Designing a minibinder against UPF0102 protein ENL23_02985

A phenylalanine sits next to a proline in a loop of UPF0102 protein ENL23_02985, from unclassified Candidatus Bipolaricaulota. This loop and a nearby arginine-rich helix form the site addressed by a 67-residue minibinder. All structures and outcomes here come from prediction, and no affinity has been measured.

Target sequence, possibly one domain of the protein: MNRRERIGKEGERAACEYLHKEGYSLIERNWRCPFGEIDIIARDGDTLAFVEVKRRSRSGYGGAEGALTLHKQRRIVAAARMYLSQVESDLPVRFDLVAIEKGRLSLFKSAFELEDRCTPTL

Starting binder: MKYTIDAFYDEDKDLKKMILKKPNGKEVHKVEQANFPVTEGTYEVELDEKKVKKLIEIMEDYVESFQ

Computed backbone of the complex, before any changes:
């Protein structure tokens, strides 16, 4: 494990602890599929949250949302859909972001949405 | 049943092609963009008939989002 991977895993561990304090119940970490990886899958009450952990080297305009590209969002959504189909969950879903900036963690609930086509939902 | 997904990525790690196969290796479904893959991964997934149909929907929706 190289230095960047080790730092990333430490950030994910810190994010899990933070989410636990916020009332989340951890289900999965680093869930991988062909579409990509979901950093954290957790429950926030009756909501199933797919959480991206993003470390930023400097504060930018728009904060944490500005750090997550549309392309990355599409990968996370496809991965989440695959996860949901495998576990057969009918819980409401949400996509959250934990931003880590200079050791400070911030939680952004509903950081992005499942983009609908003009046809069926999940 | 243990299905496999062969996934093909370009040099930027963008997913360009996926092939869903039965345990016997027979192709069930394929989605692709017009491109030459650079790297390949294989994934195993447990599916029943319902989950196969759902996965095909996800595969098609994902590739369509590139258009």
């Amino acid at each position: 494990m190289n230095r960047r991977e080790r730092i990333g895993k430490e950030g994910e561990r810190a994010a899990c602890e933070y989410l636990h304090k916020e009332g989340y119940s951890l289900i999965e970490r680093n869930w991988r599929c062909p579409f990509g990886e979901i950093d954290i899958i957790a429950r926030d009450g009756d909501t199933l949250a797919f959480v991206e952990v993003k470390r930023r080297s400097r504060s930018g305009y728009g904060g944490a949302e500005g750090a997550l590209t549309l392309h990355k969002q599409r990968r996370i959504v496809a991965a989440a859909r695959m996860y949901l189909s495998q576990v057969e969950s009918d819980l409401p879903v949400r996509f959250d972001l934990v931003a880590i900036e200079k050791g400070r963690l911030s939680l952004f609930k509903s950081a992005f949405e499942l983009e609908d086509r003009c046809t069926p939902t999940l | 049943m243990k299905y496999t997904i062969d996934a093909f990525y370009d040099e930027d790690k963008d997913l360009k092609k996926m092939i869903l196969k039965k345990p016997n290796g027979k192709e069930v479904h394929k989605v692709e963009q017009a491109n030459f893959p650079v790297t390949e991964g294989t994934y195993e997934v447990e599916l029943d008939e319902k989950k196969v149909k759902k996965l095909i929907e996800i595969m098609e929706d994902y590739v369509e989002s590139f258009q």

Every mutation is in the binder. Each trial is compared with the working design, the best found up to that point, which begins as the starting binder.

1. What does Ile5→Lys do in the first strand? It ranks worse than the working design. Ile5 packs against target Pro34, whereas with lysine the complex cannot be modelled reliably. A charged, flexible side chain is probably a poor partner for the nonpolar proline ring.

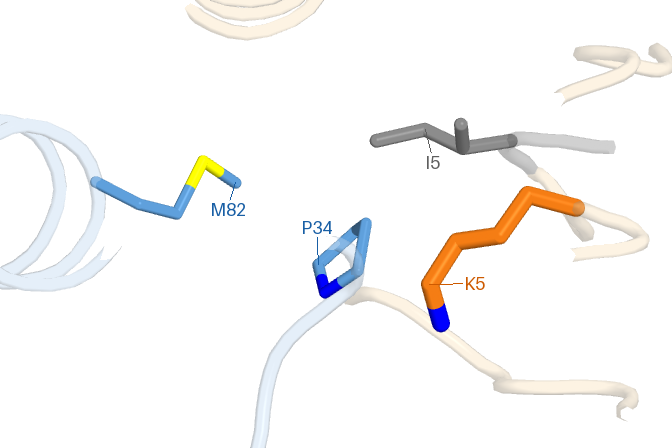
Ile5→Lys near target Pro34 and Met82, with the old side chain gray, the new one orange and target residues blue. Here and below, any dashes link polar atoms that lie close in one sampled model; a bond that most other predictions lack is treated as absent in the text.

2. How does Lys13→Trp + Val45→Phe + Ile58→Met fare? It ranks about level, so the working design stays. In the fourth strand, Phe45 keeps valine's contact with target Met82 and adds target Trp31, Cys33, Pro34 and Gln86. Helical Met58 also reaches target Met82, and the backbone of Trp13 hydrogen-bonds to target Arg75. Binder Lys51, however, loses its salt bridge to target Glu88, which may offset the extra packing.

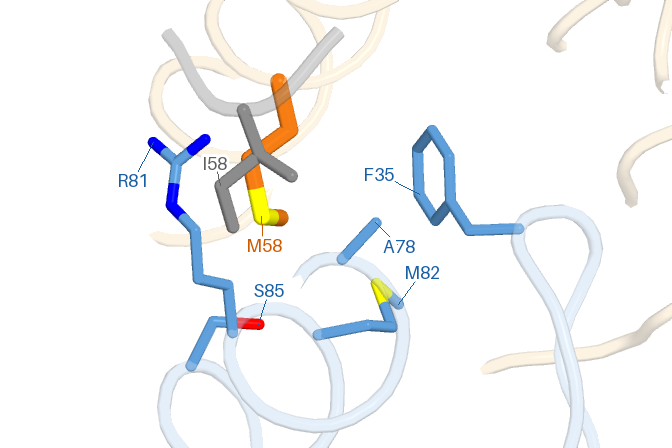
Ile58→Met with target Phe35, Ala78, Arg81, Met82 and Ser85.

3. What follows from Lys13→Asp + Tyr62→Met + Phe66→Trp? The predicted effect is neutral, and nothing is carried forward. On the binder's helix, Tyr62 lies against target Phe35, Arg75 and Ala78, while methionine keeps only Phe35. Trp66 loses phenylalanine's contact with target His71. The backbone of Asp13 gains a hydrogen bond to target Arg75 and binder Met18 reaches target Pro34, perhaps compensating.

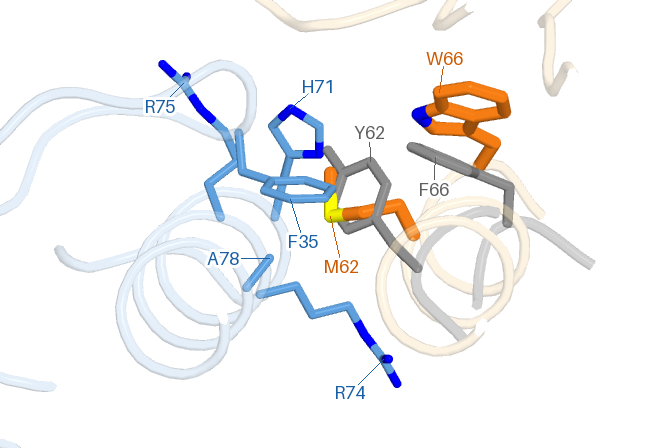
Tyr62→Met + Phe66→Trp with target Phe35, His71, Arg74, Arg75 and Ala78.

4. What is the effect of Met59→Asp in the helix? It is computed to be unfavorable. Met59 only grazes target Phe35, yet aspartate leaves the binder without a dependable placement. A charge may be costly beside that aromatic ring, or methionine may be needed to support the binder's own fold.

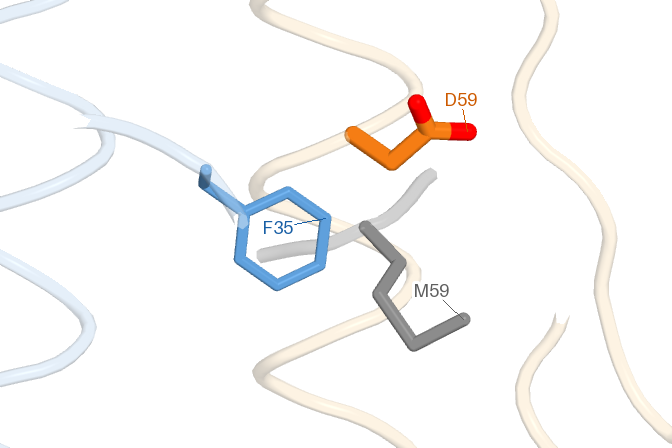
Met59→Asp beside target Phe35.

5. Where does Thr39→Met + Tyr43→Phe rank? It ranks better and becomes the working design. In the fourth strand, Phe43 covers target Cys33 and Pro34 just as tyrosine does, and loop position 39 has no stable contact before or after. Removing a hydroxyl could suit this nonpolar patch, but the contacts do not explain the gain or single out either mutation.

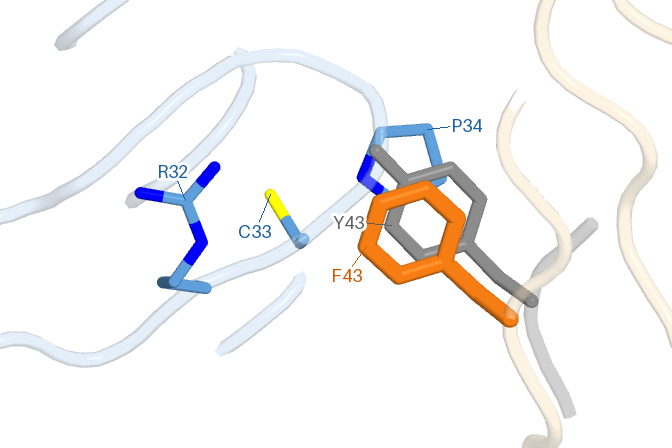
Tyr43→Phe with target Arg32, Cys33 and Pro34.

6. What comes of Ala34→Pro + Asn35→Glu + Phe36→Leu in a binder loop? The predicted effect is positive, and all three are kept. None of these positions holds a steady contact with the target in either design. Elsewhere, target Pro34 gains binder Ala7 as a partner and loses binder Leu15. The benefit may be indirect, arising from the shape of the binder's loop.

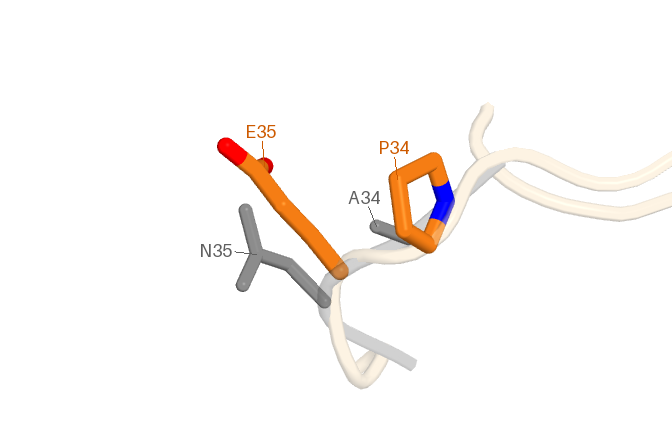
Ala34→Pro + Asn35→Glu, with no target residue close enough to draw.

7. How does Ile5→Phe + Leu55→Asp + Ser65→Tyr compare? It scores far below the working design. The original residues touch target Pro34, Met82 and Arg74, respectively, and the variant yields no trustworthy complex. Pressing aspartate against methionine in place of a well-matched leucine is a plausible cause, though either new ring could also crowd the interface.

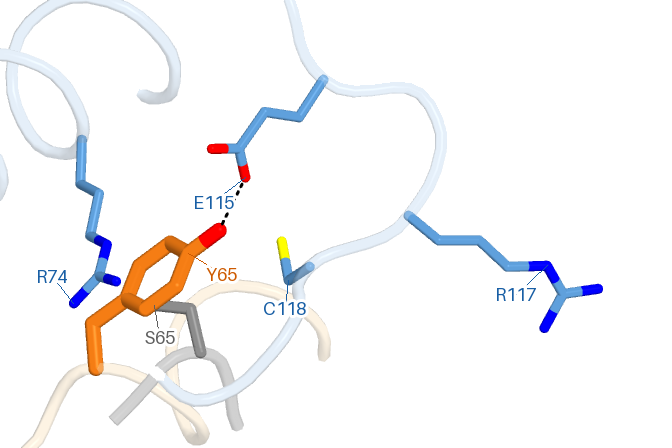
Ser65→Tyr with target Arg74, Glu115, Arg117 and Cys118.

8. What happens with Phe43→Asn + Phe66→Lys? The pair is computed to be unfavorable. Small, polar Asn43 still touches target Pro34 but no longer covers target Cys33. At the helix end, Lys66 gives up target His71 and merely brushes target Arg74, a like charge. Losing either aromatic surface could account for the decline.

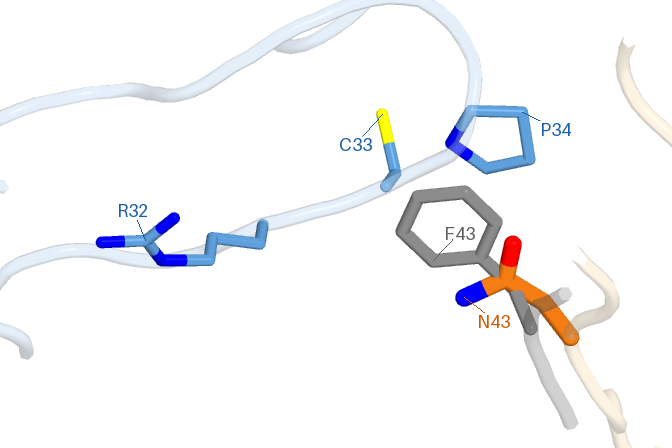
Phe43→Asn with target Arg32, Cys33 and Pro34.

9. How does the helix respond to Lys51→His + Ser65→Glu + Phe66→His? The design ranks worse. His51 hydrogen-bonds to the backbone of target Ser85 but lacks lysine's salt bridge to target Glu88. Glu65 forms salt bridges with target Arg74 and Arg117, and His66 trades packing on target His71 for a hydrogen bond to target Arg74. These polar gains, largely exposed to competing water, may be worth less than what they replace.

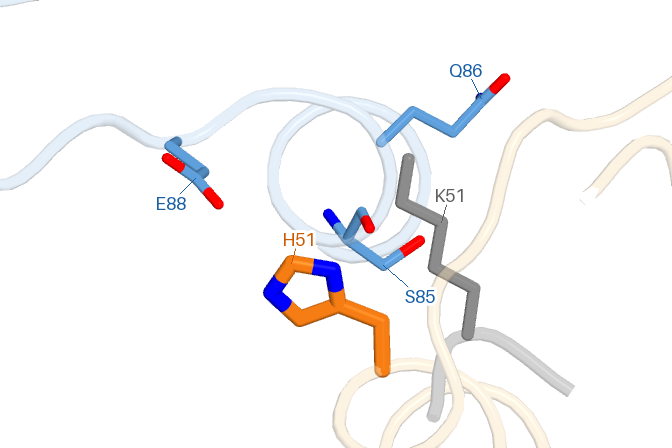
Lys51→His with target Ser85, Gln86 and Glu88.

10. What is predicted for Tyr62→Leu + Phe66→Ser? The effect is negative. Leu62 retains target Phe35, Arg74 and Ala78 but loses Arg75, while Ser66 stays against target His71 and adds a hydrogen bond. The binder shifts, gaining salt bridges to target Arg4 and Glu37 while its Ala7, Leu15 and Val45 lose target Pro34, Phe35 and Met82, respectively. The smaller side chains seem to seat it less well on the nonpolar patch.

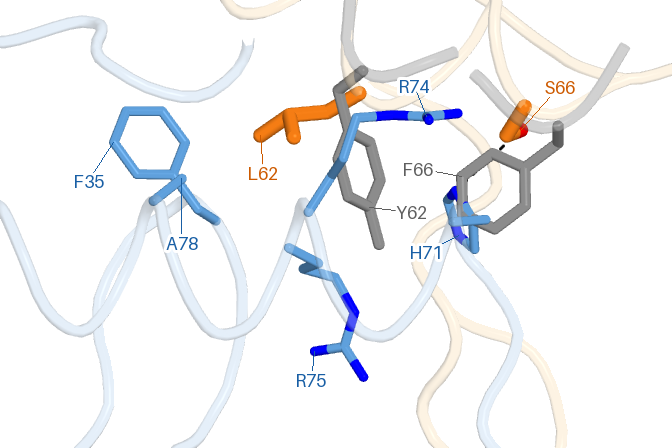
Tyr62→Leu + Phe66→Ser with target Phe35, His71, Arg74, Arg75 and Ala78, the old binder laid onto the new pose.

11. Where does Tyr9→Phe + Ile58→Val + Phe66→Val land? It falls far below the working design. In the first strand, Phe9 lacks the hydroxyl that hydrogen-bonds to the backbone of target Pro34. Val58 keeps target Phe35 and Arg81 but loses Ala78, and Val66 loses target His71. The salt bridge from binder Lys51 to target Glu88 also disappears. The losses may add up, and valine is a weak helix former besides.

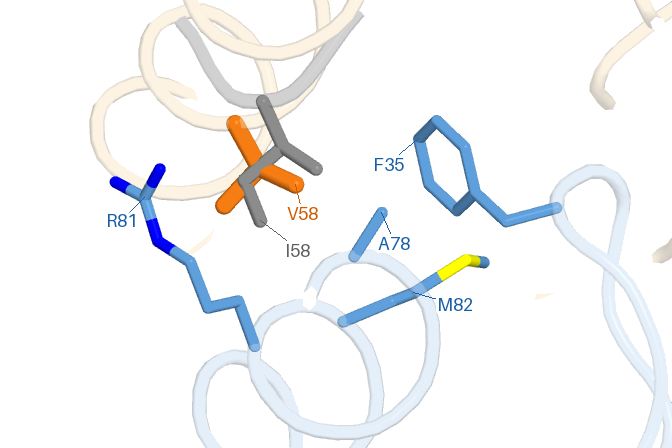
Ile58→Val with target Phe35, Ala78, Arg81 and Met82.

12. What does Lys13→Gly + Glu40→Pro + Phe43→Tyr bring? It is computed to be strongly unfavorable. The backbone of Gly13 gains a hydrogen bond to target Arg75, position 40 stays off the interface, and Tyr43 keeps target Cys33 and Pro34. Binder Ala7 loses target Pro34, but the contacts hardly explain so large a drop. Glycine might loosen its loop, or the mutations might combine badly.

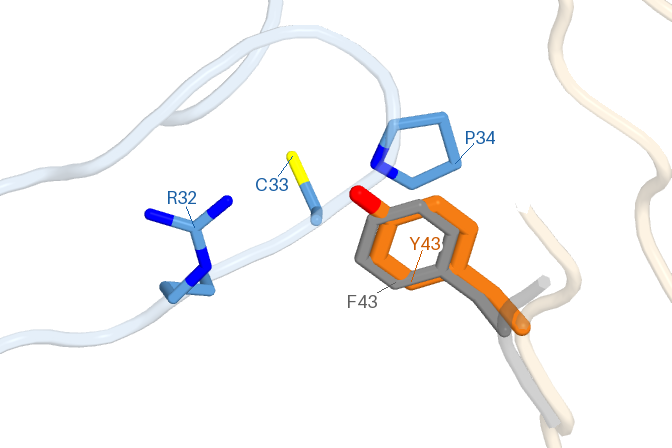
Phe43→Tyr with target Arg32, Cys33 and Pro34.

13. What about Glu64→Thr, near the end of the helix? It scores about the same and is not adopted. Neither side chain has a lasting contact with the target. Binder Ala7 again loses target Pro34, which suggests that this contact matters little by itself.

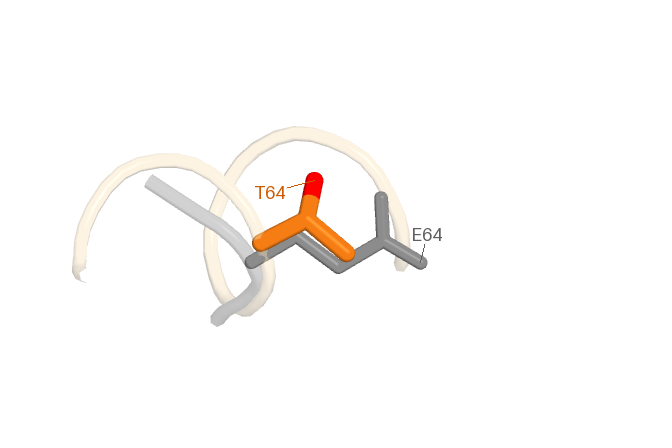
Glu64→Thr, with no target residue close enough to draw.

14. How does the loop mutation Glu40→Pro do alone? It scores far above the working design and replaces it. Like glutamate, Pro40 has no steady target contact, but its neighbors engage. Binder Pro37 packs against target Arg75, while binder Met39 packs against target Arg32 and forms a backbone-to-backbone hydrogen bond with target Pro34. In exchange, binder Tyr9 loses its hydrogen bond and binder Leu15 leaves target Phe35. Proline restricts the backbone and may favor a loop shape that fits the target, a benefit not seen with its companions in trial 12.

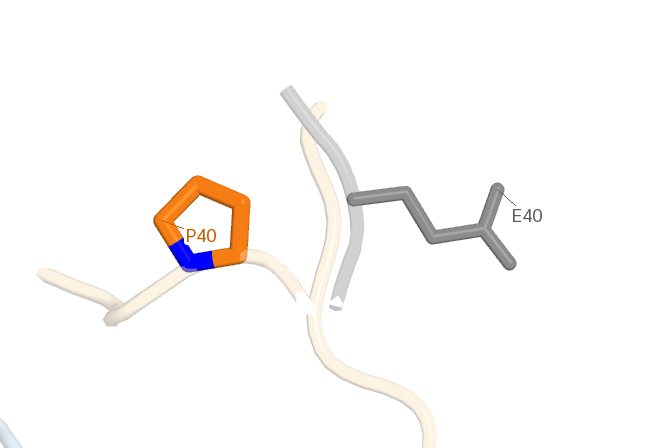
Glu40→Pro, with the old binder laid onto the new pose and no target residue close enough to draw.

15. What does Phe43→Met + Val45→Phe do in the fourth strand? The design ranks far worse. Met43 keeps target Cys33 and Pro34 but loses Arg32. Phe45 keeps target Met82, loses Gln86 and reaches Cys33 and Pro34. Binder Pro37 and Met39 leave target Arg75 and Arg32, and the old Tyr9 hydrogen bond returns. The repacked strand appears to undo the loop arrangement from trial 14.

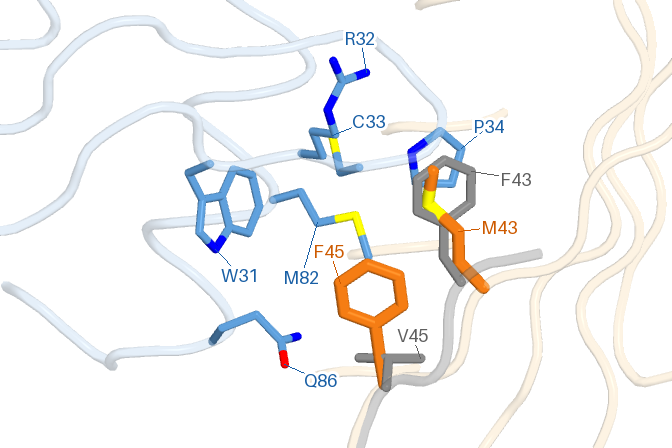
Phe43→Met + Val45→Phe with target Trp31, Arg32, Cys33, Pro34, Met82 and Gln86.

16. What is the result of Met18→Ile + Pro37→Gln + Lys51→Tyr? The predicted effect is strongly negative. In the second strand, Ile18 holds target Phe35 but loses Pro34. Gln37 loses target Arg75, and Tyr51 replaces the salt bridge to target Glu88 with a hydrogen bond. Binder Met39 also lets go of target Arg32 and Pro34. Both the loop and the helix are disturbed, so the cost cannot be assigned to one mutation.

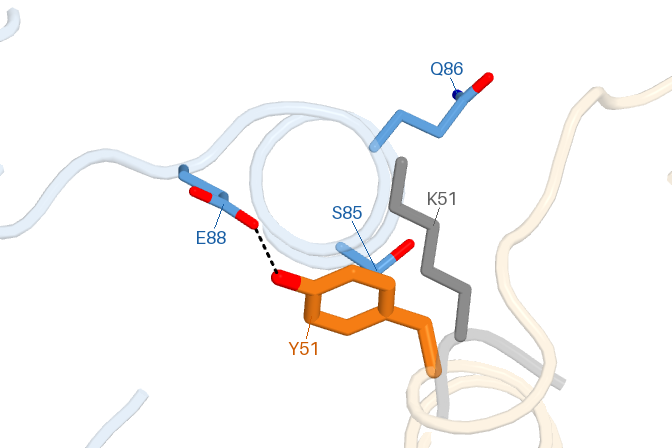
Lys51→Tyr with target Ser85, Gln86 and Glu88.

17. How does Lys51→Ile fare by itself? It is computed to be highly unfavorable. Isoleucine rests on target Ser85 and cannot pair with target Glu88. Farther away, binder Pro37 and Met39 lose target Arg75 and Arg32. Lysine may therefore help position the whole binder, beyond supplying a local attraction.

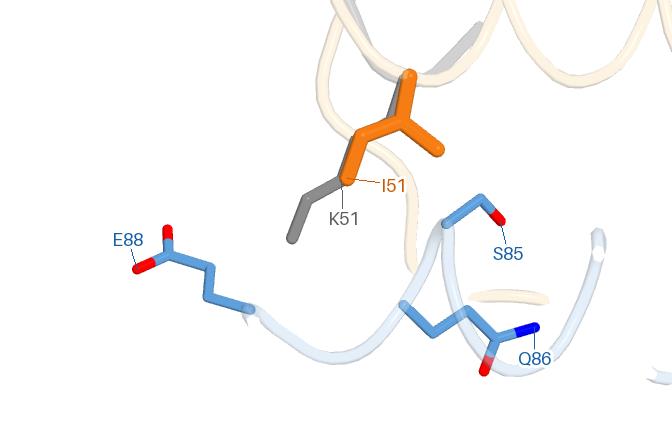
Lys51→Ile with target Ser85, Gln86 and Glu88.

18. What does His29→Phe + Phe43→Tyr change? The ranking is essentially unchanged, and the working design stays. Position 29, in the third strand, remains off the interface. Tyr43 keeps target Arg32, Cys33 and Pro34 and adds a hydrogen bond to the Cys33 backbone, while binder Val45 loses target Met82 and Gln86. Either ring seems acceptable at position 43 in this setting.

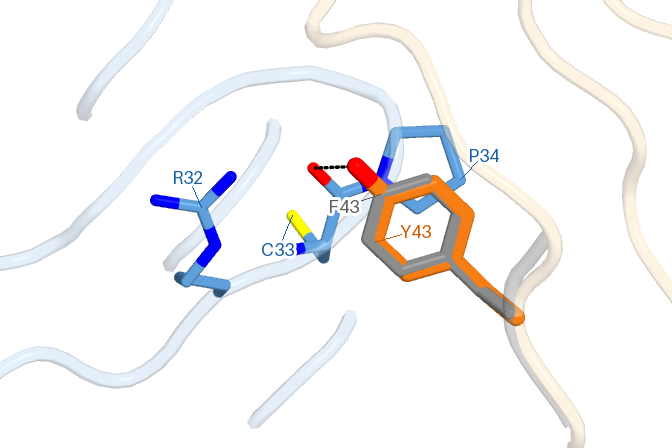
Phe43→Tyr with target Arg32, Cys33 and Pro34.

19. What happens with Lys51→Arg? It ranks far worse. Arginine keeps the salt bridge to target Glu88 and adds a hydrogen bond to the backbone of target Ser85, while binder Glu64 gains a salt bridge to target Arg117. These contacts do not explain the fall. Positive charge alone appears insufficient, and lysine's slimmer tip or its packing against target Glu88 may matter.

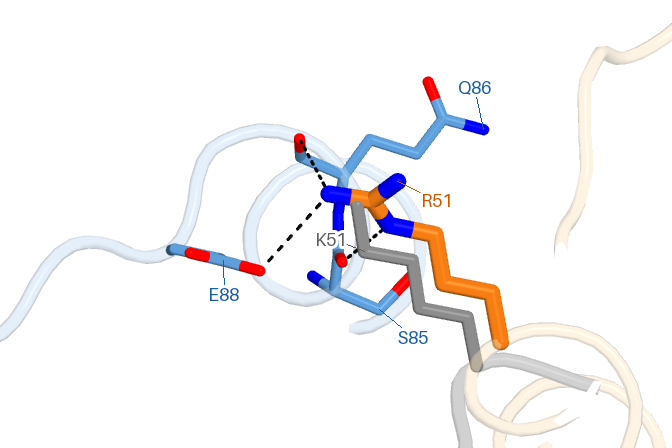
Lys51→Arg with target Ser85, Gln86 and Glu88.

The best design overall comes from trial 14 and ranks far better than the start, with a confidently predicted interface. It carries Ala34→Pro + Asn35→Glu + Phe36→Leu + Thr39→Met + Glu40→Pro + Tyr43→Phe.

Final binder: MKYTIDAFYDEDKDLKKMILKKPNGKEVHKVEQPELPVMPGTFEVELDEKKVKKLIEIMEDYVESFQ

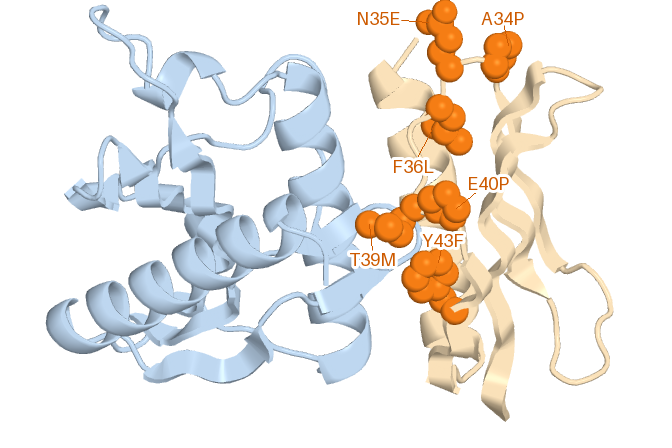
The final complex, with the target pale blue, the binder pale orange and side chains that differ from the start as orange spheres.

For this target, the predictions favor nonpolar cover over Cys33, Pro34, Phe35 and Met82. Binder Ile5, Met18 and an aromatic ring at position 43 meet target Pro34. Binder Ile58, Met59 and Tyr62 gather around target Phe35, and binder Val45 and Leu55 cover target Met82. They also favor proline at binder position 40, which appears to let Pro37 and Met39 reach target Arg75, Arg32 and the Pro34 backbone.

At the edges, the predictions favor lysine specifically at binder position 51, opposite target Glu88. The best model also pairs binder Glu57 and Asp61 with target Arg81 and lays binder Phe66 against target His71 and Arg74, though no trial isolates their contributions.

The predictions argue against putting charges into the nonpolar patch, replacing Lys51 even with arginine, and shrinking several packing residues at once. Extra hydrogen bonds or salt bridges are no guarantee of a better ranking, especially when the contacts of the binder's loop are lost in exchange.